# Editing a nanobody against a bacterial SH3 domain-containing protein

The target is a bacterial SH3 domain-containing protein.

Target sequence: MKFIAIRQHRSEFPNPITFQKGTYLNIGEKYLGENNWDHWFFCTVEGQSGGWVPEQIIDRVDENSGYALENYTAKELEVNAGDELKVDQSLNGWMWCTRIQDGESGWVPENLLVQKLK

Starting nanobody, numbered sequentially rather than by an antibody scheme: QVQLVETGGGLVQPGGSLRLSCTASGFSIKHYGMNWVRQAPGKGLEWLSGISSDGGTTYYADSVKGRFTISRDNAKNTLYLQMNSLQPDDTAVYFCAKAQYPGSISRGEIEDLGYWGQGTQVTVSS

Every structure and binding outcome described here comes from computation, not from experiment.

## Design 1

The binder receives asparagine in place of Phe27, valine in place of Tyr101, serine in place of Arg107 and aspartate in place of Glu111. Originally, Phe27 rests on target Leu32, and Tyr101 on target Trp37, Trp94 and Pro109. Arg107 lies against the like-charged target Arg10, and Glu111 grazes target Arg7.

The predicted binding outlook is strongly negative relative to the starting design. The variant has no reliable modelled position; losing two aromatic rings from hydrophobic contacts is a plausible cause.

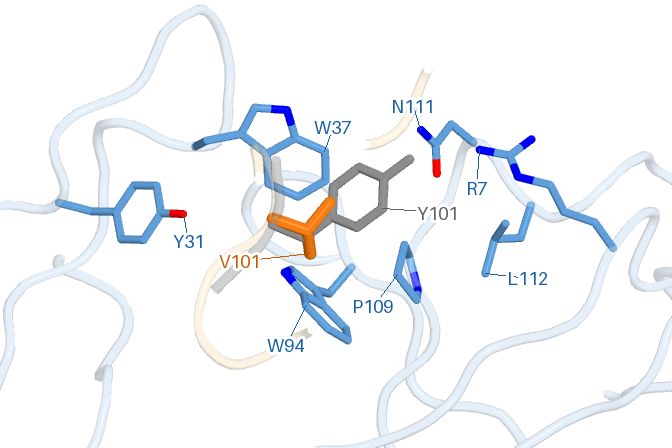
Valine (orange) in place of binder Tyr101 (gray), with target residues in blue, including Trp37, Trp94 and Pro109. These views use one predicted model apiece and draw its polar contacts as dashes; the text follows the consensus of the predictions, so the two can differ.

## Design 2

The edits are serine in place of Gly33, aspartate in place of Ala99, threonine in place of Ser106 and asparagine in place of Glu109. Binder Gly33 brushes target Glu12, and Glu109 brushes target Arg7 and Gln8. The Ala99 backbone hydrogen-bonds to target Tyr31, while Ser106 has no steady partner.

This variant is predicted to be about as good a binder as the starting design, which is retained. Ser33 hydrogen-bonds to target Glu12, Asn109 leans on target Arg7 and Asp99 keeps the backbone bond, but the added contacts bring no evident gain.

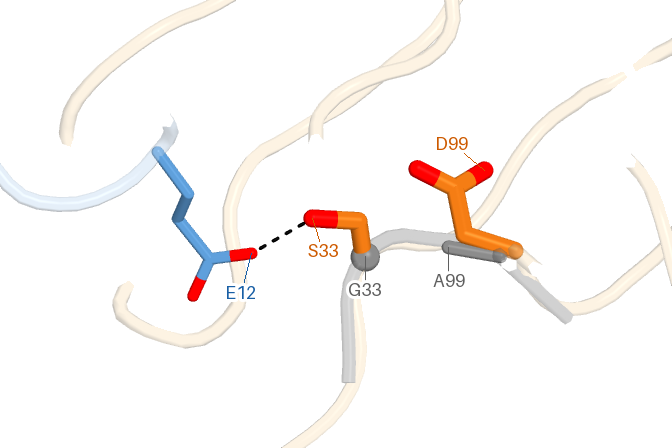
Aspartate in place of Ala99 and serine in place of Gly33, with target Glu12.

## Design 3

This design has tyrosine in place of Gly33, serine in place of Gln100, valine in place of Pro102 and glutamine in place of Glu109. Pro102, in CDR3, nests among target Tyr31, Trp37, Trp40, Trp52 and Trp94. The Gln100 backbone bonds to target Tyr31, and the other two make only glancing contact.

Predicted binding worsens against the starting design, and the new contacts are uncertain. Proline's compact ring may suit the aromatic pocket better than valine, although that edit is not isolated.

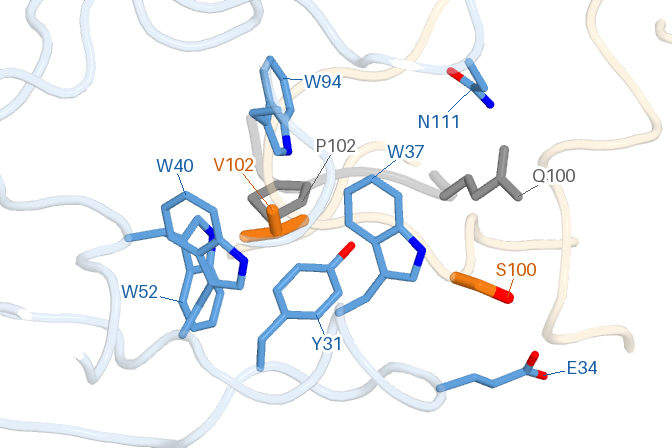
Valine in place of Pro102 and serine in place of Gln100, with target Tyr31, Trp37, Trp40, Trp52 and Trp94.

## Design 4

The binder takes aspartate in place of Ser28, serine in place of both Gln100 and Glu111, and arginine in place of Tyr115. Ser28 and Glu111 skim target Glu29 and Arg7, respectively. Gln100 makes its backbone bond to target Tyr31, and Tyr115 covers target Leu32.

This variant's computed binding is weaker than that of the starting design, with no dependable bound arrangement. A charge replacing the ring beside target Leu32 may contribute, as may an acid near target Glu29.

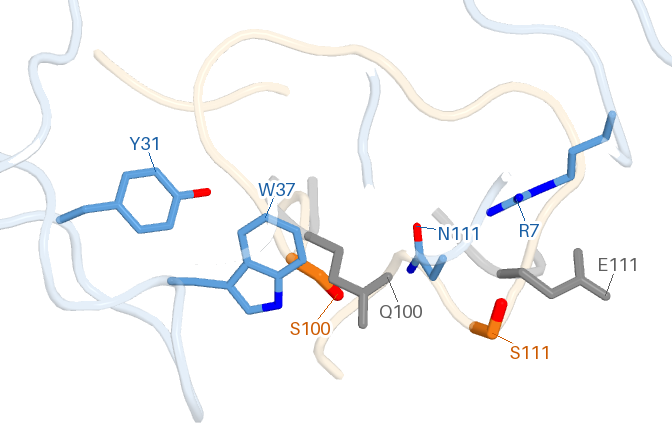
Serine in place of both Gln100 and Glu111, with target Arg7, Tyr31 and Trp37.

## Design 5

The edits are valine in place of Tyr32, asparagine in place of Ser53, isoleucine in place of Gly103 and tyrosine in place of Arg107. Tyr32, in CDR1, contacts target Tyr31, Leu32 and Trp52. Ser53 and the Gly103 backbone hydrogen-bond to target Glu12, and Arg107 adjoins target Arg10.

After these edits, the binder is expected to hold the target more loosely than the starting design does. Its placement is unresolved, but isoleucine may crowd a site where glycine lets the backbones meet.

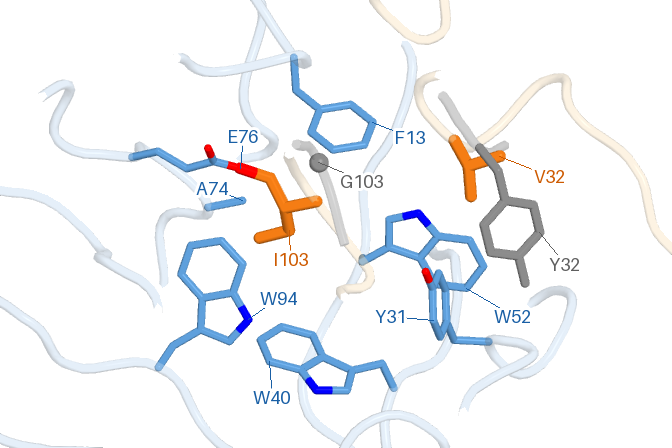
Isoleucine in place of Gly103 and valine in place of Tyr32, with target Phe13, Tyr31, Trp52 and Glu76.

## Design 6

This design carries phenylalanine in place of Tyr32, alanine in place of Tyr101, serine in place of Asp112 and tryptophan in place of Tyr115. Tyr32 and Tyr115 both touch target Leu32, Tyr101 lies against target Trp37, Trp94 and Pro109, and Asp112 forms a salt bridge with target Arg7.

The takeaway is that predicted binding deteriorates sharply from the starting design. No trustworthy complex emerges, possibly because a large aromatic contact and a charge pair disappear together.

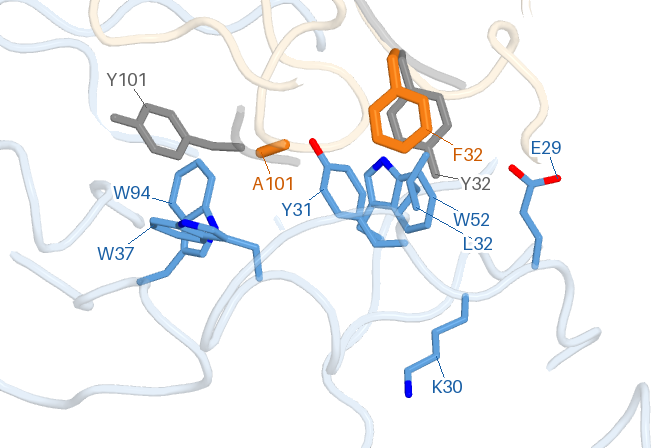
Alanine in place of Tyr101 and phenylalanine in place of Tyr32, overlaid on the earlier pose with target Leu32, Trp37 and Trp94.

## Design 7

The edits are phenylalanine in place of Tyr32 and asparagine in place of Ser53. Besides its ring contacts, Tyr32 hydrogen-bonds to the backbone of target Leu32. Ser53, in CDR2, bonds to target Glu12 through both backbone and side chain.

The predicted outlook is strongly negative, so the starting design remains the best design so far. Phenylalanine lacks the hydroxyl and asparagine is bulkier than serine, but without a reliable complex the loss cannot be assigned to either.

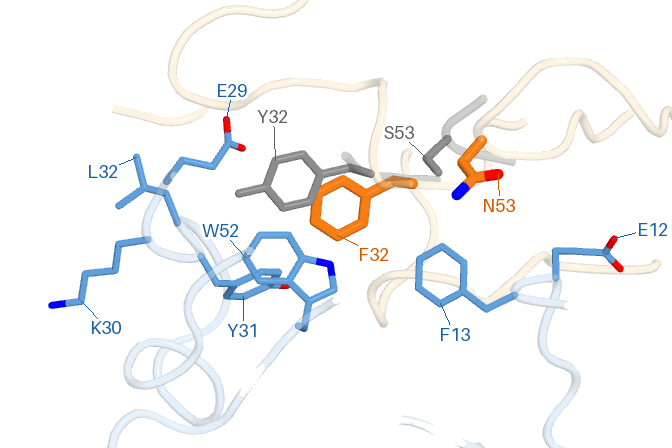
Phenylalanine in place of Tyr32 and asparagine in place of Ser53, with target Glu12, Tyr31, Leu32 and Trp52.

## Design 8

The binder receives asparagine in place of Gly33, which grazes target Glu12, and aspartate in place of Pro102, which fills the target's aromatic pocket.

The variant is predicted to be a worse binder than the best design so far, and its contacts are undetermined. Burying a carboxylate among tryptophans would probably be costly, since it must shed water without gaining a charged partner.

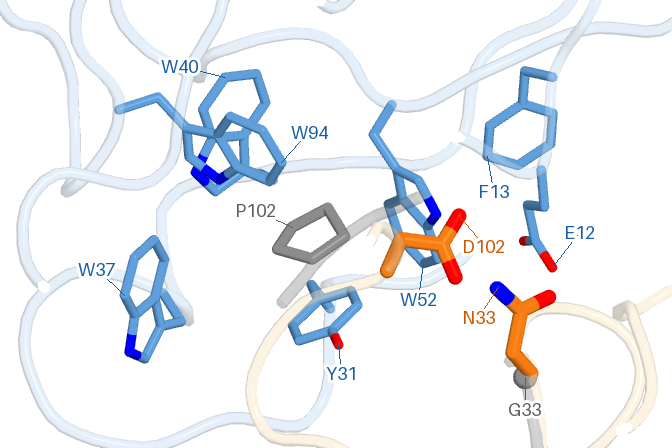
Aspartate in place of Pro102 and asparagine in place of Gly33, overlaid on the earlier pose with target Glu12, Trp40 and Trp52.

## Design 9

This design has tyrosine in place of Asp54 and arginine in place of Gln100. Asp54, in CDR2, makes no lasting contact, while the Gln100 backbone bonds to target Tyr31.

Predicted binding improves greatly over the best design so far, and both edits are carried forward. Tyr54 settles against target Phe13 and Phe42, whereas Arg100 only skims target Tyr31 and Trp37. CDR3 also adjusts: Pro102 trades packing against target Trp94 for a backbone hydrogen bond to it, and Ser104 engages target Ser11 and Glu12. Binder Ile105 leaves that glutamate, and Lys98 loses its bond to target Tyr31. The new aromatic contact is a plausible source of the gain, though neither edit is tested alone.

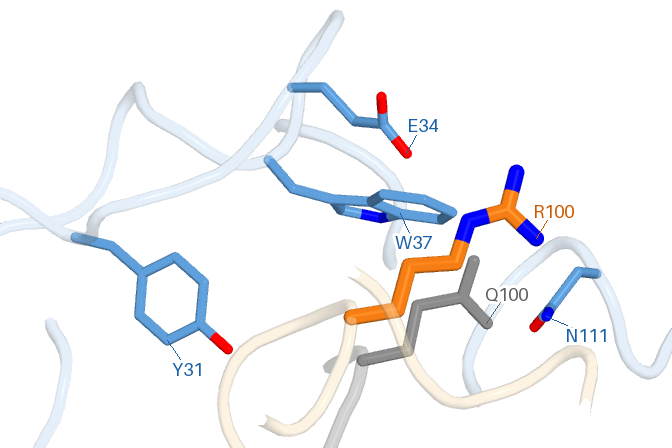
Arginine in place of Gln100, with target Tyr31, Glu34, Trp37 and Asn111.

## Design 10

The edits are leucine in place of Tyr32, glycine in place of Arg100, alanine in place of Tyr101 and serine in place of Asp112. Both tyrosines contact the target's aromatic cluster, which Arg100 only brushes. Asp112 pairs with target Arg7 and hydrogen-bonds to target Asn111.

This variant's modelled binding is far weaker than that of the best design so far, with no settled position on the target. As in design 6, stripping Tyr101 and Asp112 together may be responsible.

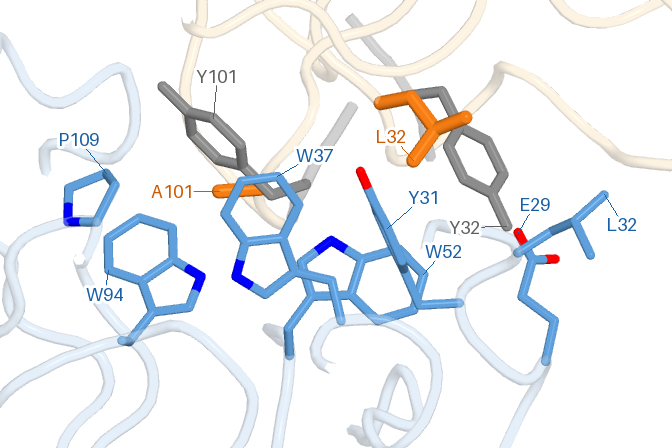
Alanine in place of Tyr101 and leucine in place of Tyr32, with target Tyr31, Trp37, Trp52 and Trp94.

## Design 11

The binder takes leucine in place of both Pro102 and Gly103. Pro102 sits against target Tyr31, Trp40 and Trp52 and bonds to target Trp94. Gly103 lightly touches target Phe13, Trp52, Glu76 and Trp94.

After these edits, the binder is expected to hold on far more loosely than the best design so far does. The new contacts are unclear, but two leucines probably overfill the pocket or reshape the loop.

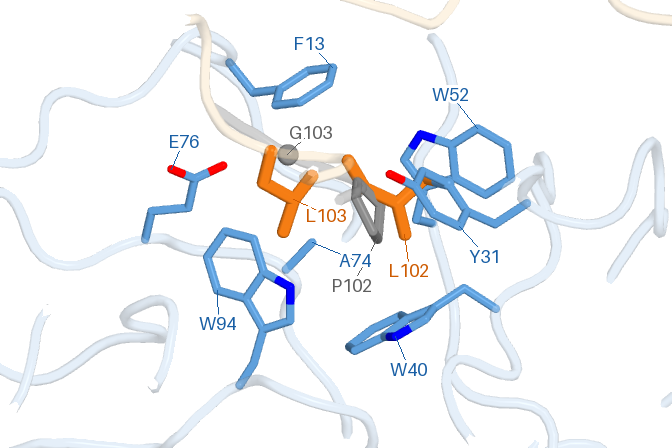
Leucine in place of both Pro102 and Gly103, with target Phe13, Trp40, Trp52 and Trp94.

## Design 12

This design carries histidine in place of Tyr32, serine in place of Gly33, threonine in place of Ser106 and valine in place of Glu109. Tyr32 contacts target Tyr31, Leu32 and Trp52, while binder Gly33 has no steady partner. Ser106 bonds to the backbone of target Gln8, and Glu109 rests on target Arg7.

The takeaway is that predicted binding improves on the best design so far, and all four edits are kept. His32 retains target Tyr31 and Trp52 but gives up Leu32, and Ser33 stays unengaged. Thr106 and Val109 both touch target Arg7, the threonine also hydrogen-bonding to it. Binder Lys98 regains its bond to target Tyr31. These added bonds may explain the gain, but no edit is isolated.

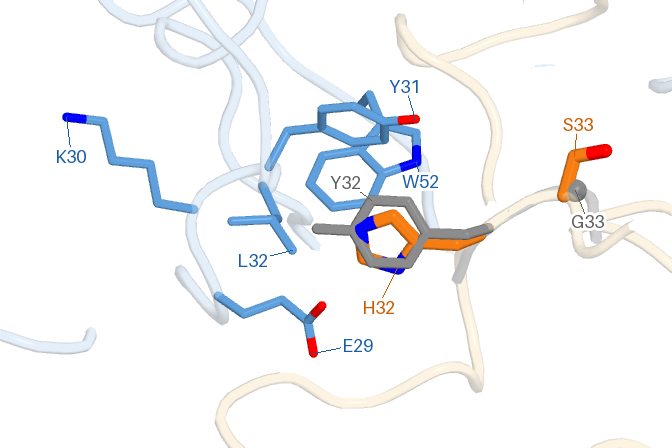
Histidine in place of Tyr32 and serine in place of Gly33, with target Tyr31, Leu32 and Trp52.

## Design 13

The edits are lysine in place of Ser52, leucine in place of Arg100, threonine in place of Tyr101 and asparagine in place of Thr106. Ser52 touches target Glu12, Arg100 makes only marginal contact, Tyr101 covers target Trp37, Trp94 and Pro109, and Thr106 bonds to target Arg7.

The predicted outlook is strongly negative against the best design so far, and the binder cannot be placed reliably. As with valine and alanine, threonine may be too small to stand in for Tyr101.

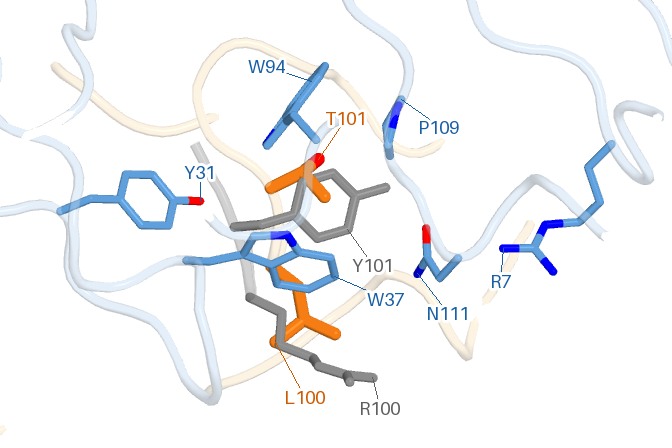
Threonine in place of Tyr101 and leucine in place of Arg100, with target Trp37, Trp94 and Pro109.

## Design 14

The binder receives glycine in place of Phe27, a CDR1 residue lying on target Leu32, and methionine in place of Ala99, whose backbone bonds to target Tyr31.

The variant is predicted to be a much worse binder than the best design so far. Met99 keeps the backbone bond, but Gly27 scarcely reaches target Leu32, which binder His32 now contacts. Lys98 and Pro102 lose their bonds to target Tyr31 and Trp94, respectively. Lost hydrophobic cover, methionine's bulk or both could unsettle the loops.

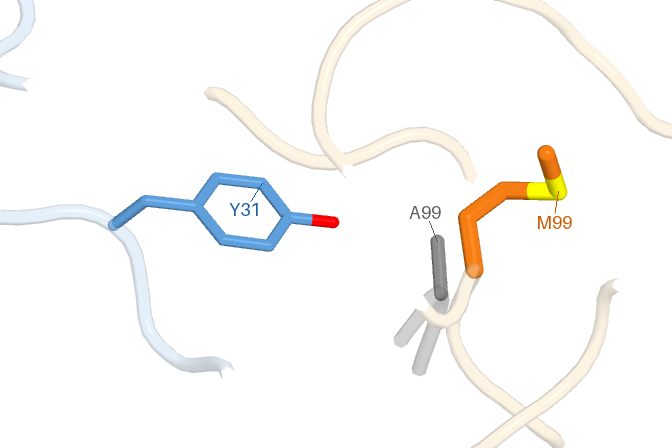
Methionine in place of Ala99, with target Tyr31.

## Design 15

This design has serine in place of His32, which leans on target Tyr31 and Trp52, and aspartate in place of Ala99, a backbone partner of target Tyr31.

Predicted binding worsens greatly against the best design so far. Asp99 preserves the backbone bond, but Ser32 makes no stable contact. Binder His31 and Pro102 lose backbone bonds to target Trp52 and Trp94, respectively, although new bonds form to target Glu12. Because design 2 tolerates Asp99, losing the histidine ring is the likelier cause.

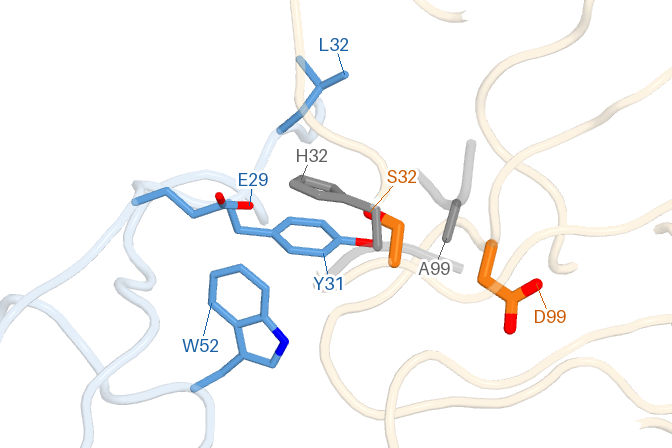
Serine in place of His32 and aspartate in place of Ala99, with target Tyr31, Leu32 and Trp52.

## Design 16

The edits are aspartate in place of Ala99 and tyrosine in place of Arg107. Ala99 bonds to target Tyr31 through its backbone, and Arg107 now only grazes target Glu12.

This variant's computed binding is stronger than that of the best design so far, and both edits are carried forward. Asp99 adds packing and a side-chain hydrogen bond to target Tyr31, while Tyr107 lies against target Glu12 and bonds to it. Together these gains appear to outweigh the lost backbone bond from binder His31 to target Trp52.

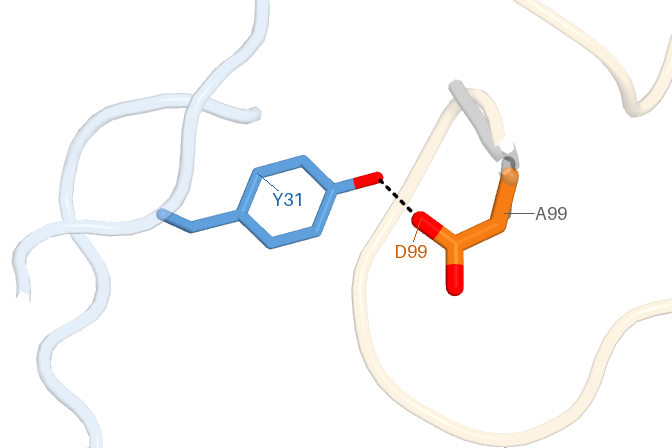
Aspartate in place of Ala99, with target Tyr31.

## Design 17

The binder takes tyrosine in place of Pro102, which occupies the aromatic pocket, and phenylalanine in place of Tyr115, which covers target Leu32 and Gly33.

After these edits, the binder is expected to hold on far more loosely than the best design so far does, and neither is kept. Tyr102 contacts target Phe13, Tyr31, Trp37 and Trp94, and Phe115 retains only target Leu32. The binder shifts: His32 leaves target Trp52, and Lys98 and the Asp99 backbone lose bonds to target Tyr31. The larger ring at position 102 probably displaces the surrounding interface.

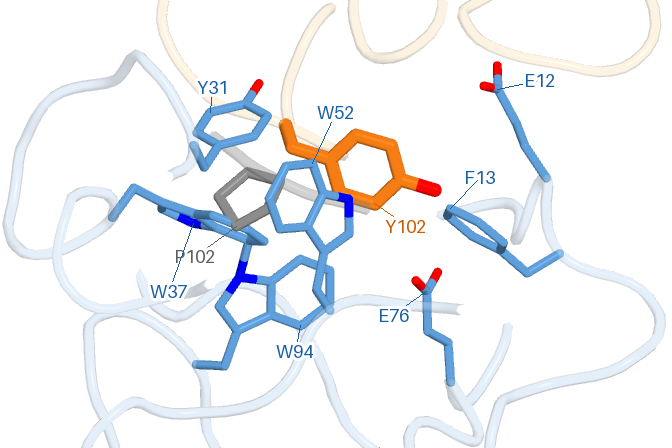
Tyrosine in place of Pro102, with target Phe13, Tyr31, Trp37 and Trp94.

## Final design and target preferences

Design 16 is the best overall, combining the edits of designs 9, 12 and 16, and is predicted to bind far better than the starting nanobody.

Final sequence: QVQLVETGGGLVQPGGSLRLSCTASGFSIKHHSMNWVRQAPGKGLEWLSGISSYGGTTYYADSVKGRFTISRDNAKNTLYLQMNSLQPDDTAVYFCAKDRYPGSITYGVIEDLGYWGQGTQVTVSS

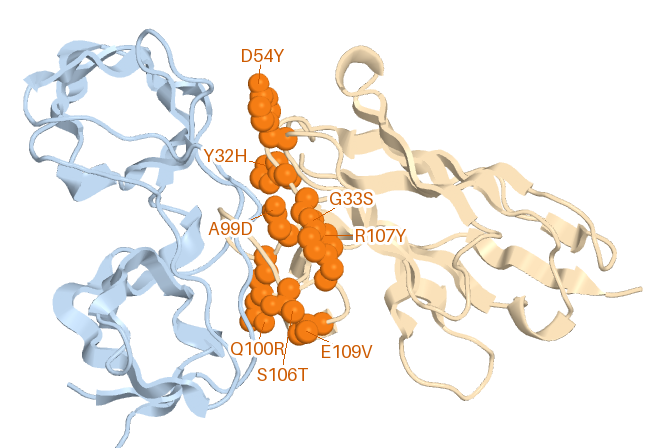
The final complex, with the target pale blue, the binder pale orange and side chains that differ from the start as orange spheres.

The predictions favor a binder that presents Tyr101, Pro102 and Gly103 to the target's aromatic cluster: a large ring, a compact ring and no side chain. Beside them, they favor histidine or tyrosine at binder position 32 against target Tyr31 and Trp52, with Phe27 and Tyr115 covering target Leu32, and Lys98 and Asp99 hydrogen-bonding to target Tyr31.

Around this core, the favored binder places Tyr54 on target Phe13, offers target Glu12 hydrogen bonds from Ser104 and Tyr107, and surrounds target Arg7 with Thr106, Val109 and the acidic Asp112. Since edits always come in groups, these individual preferences remain inferences. The predictions argue against shrinking the binder's rings at positions 27, 32 and 101, putting charge at 102 or 115, and adding bulk at 102 or 103.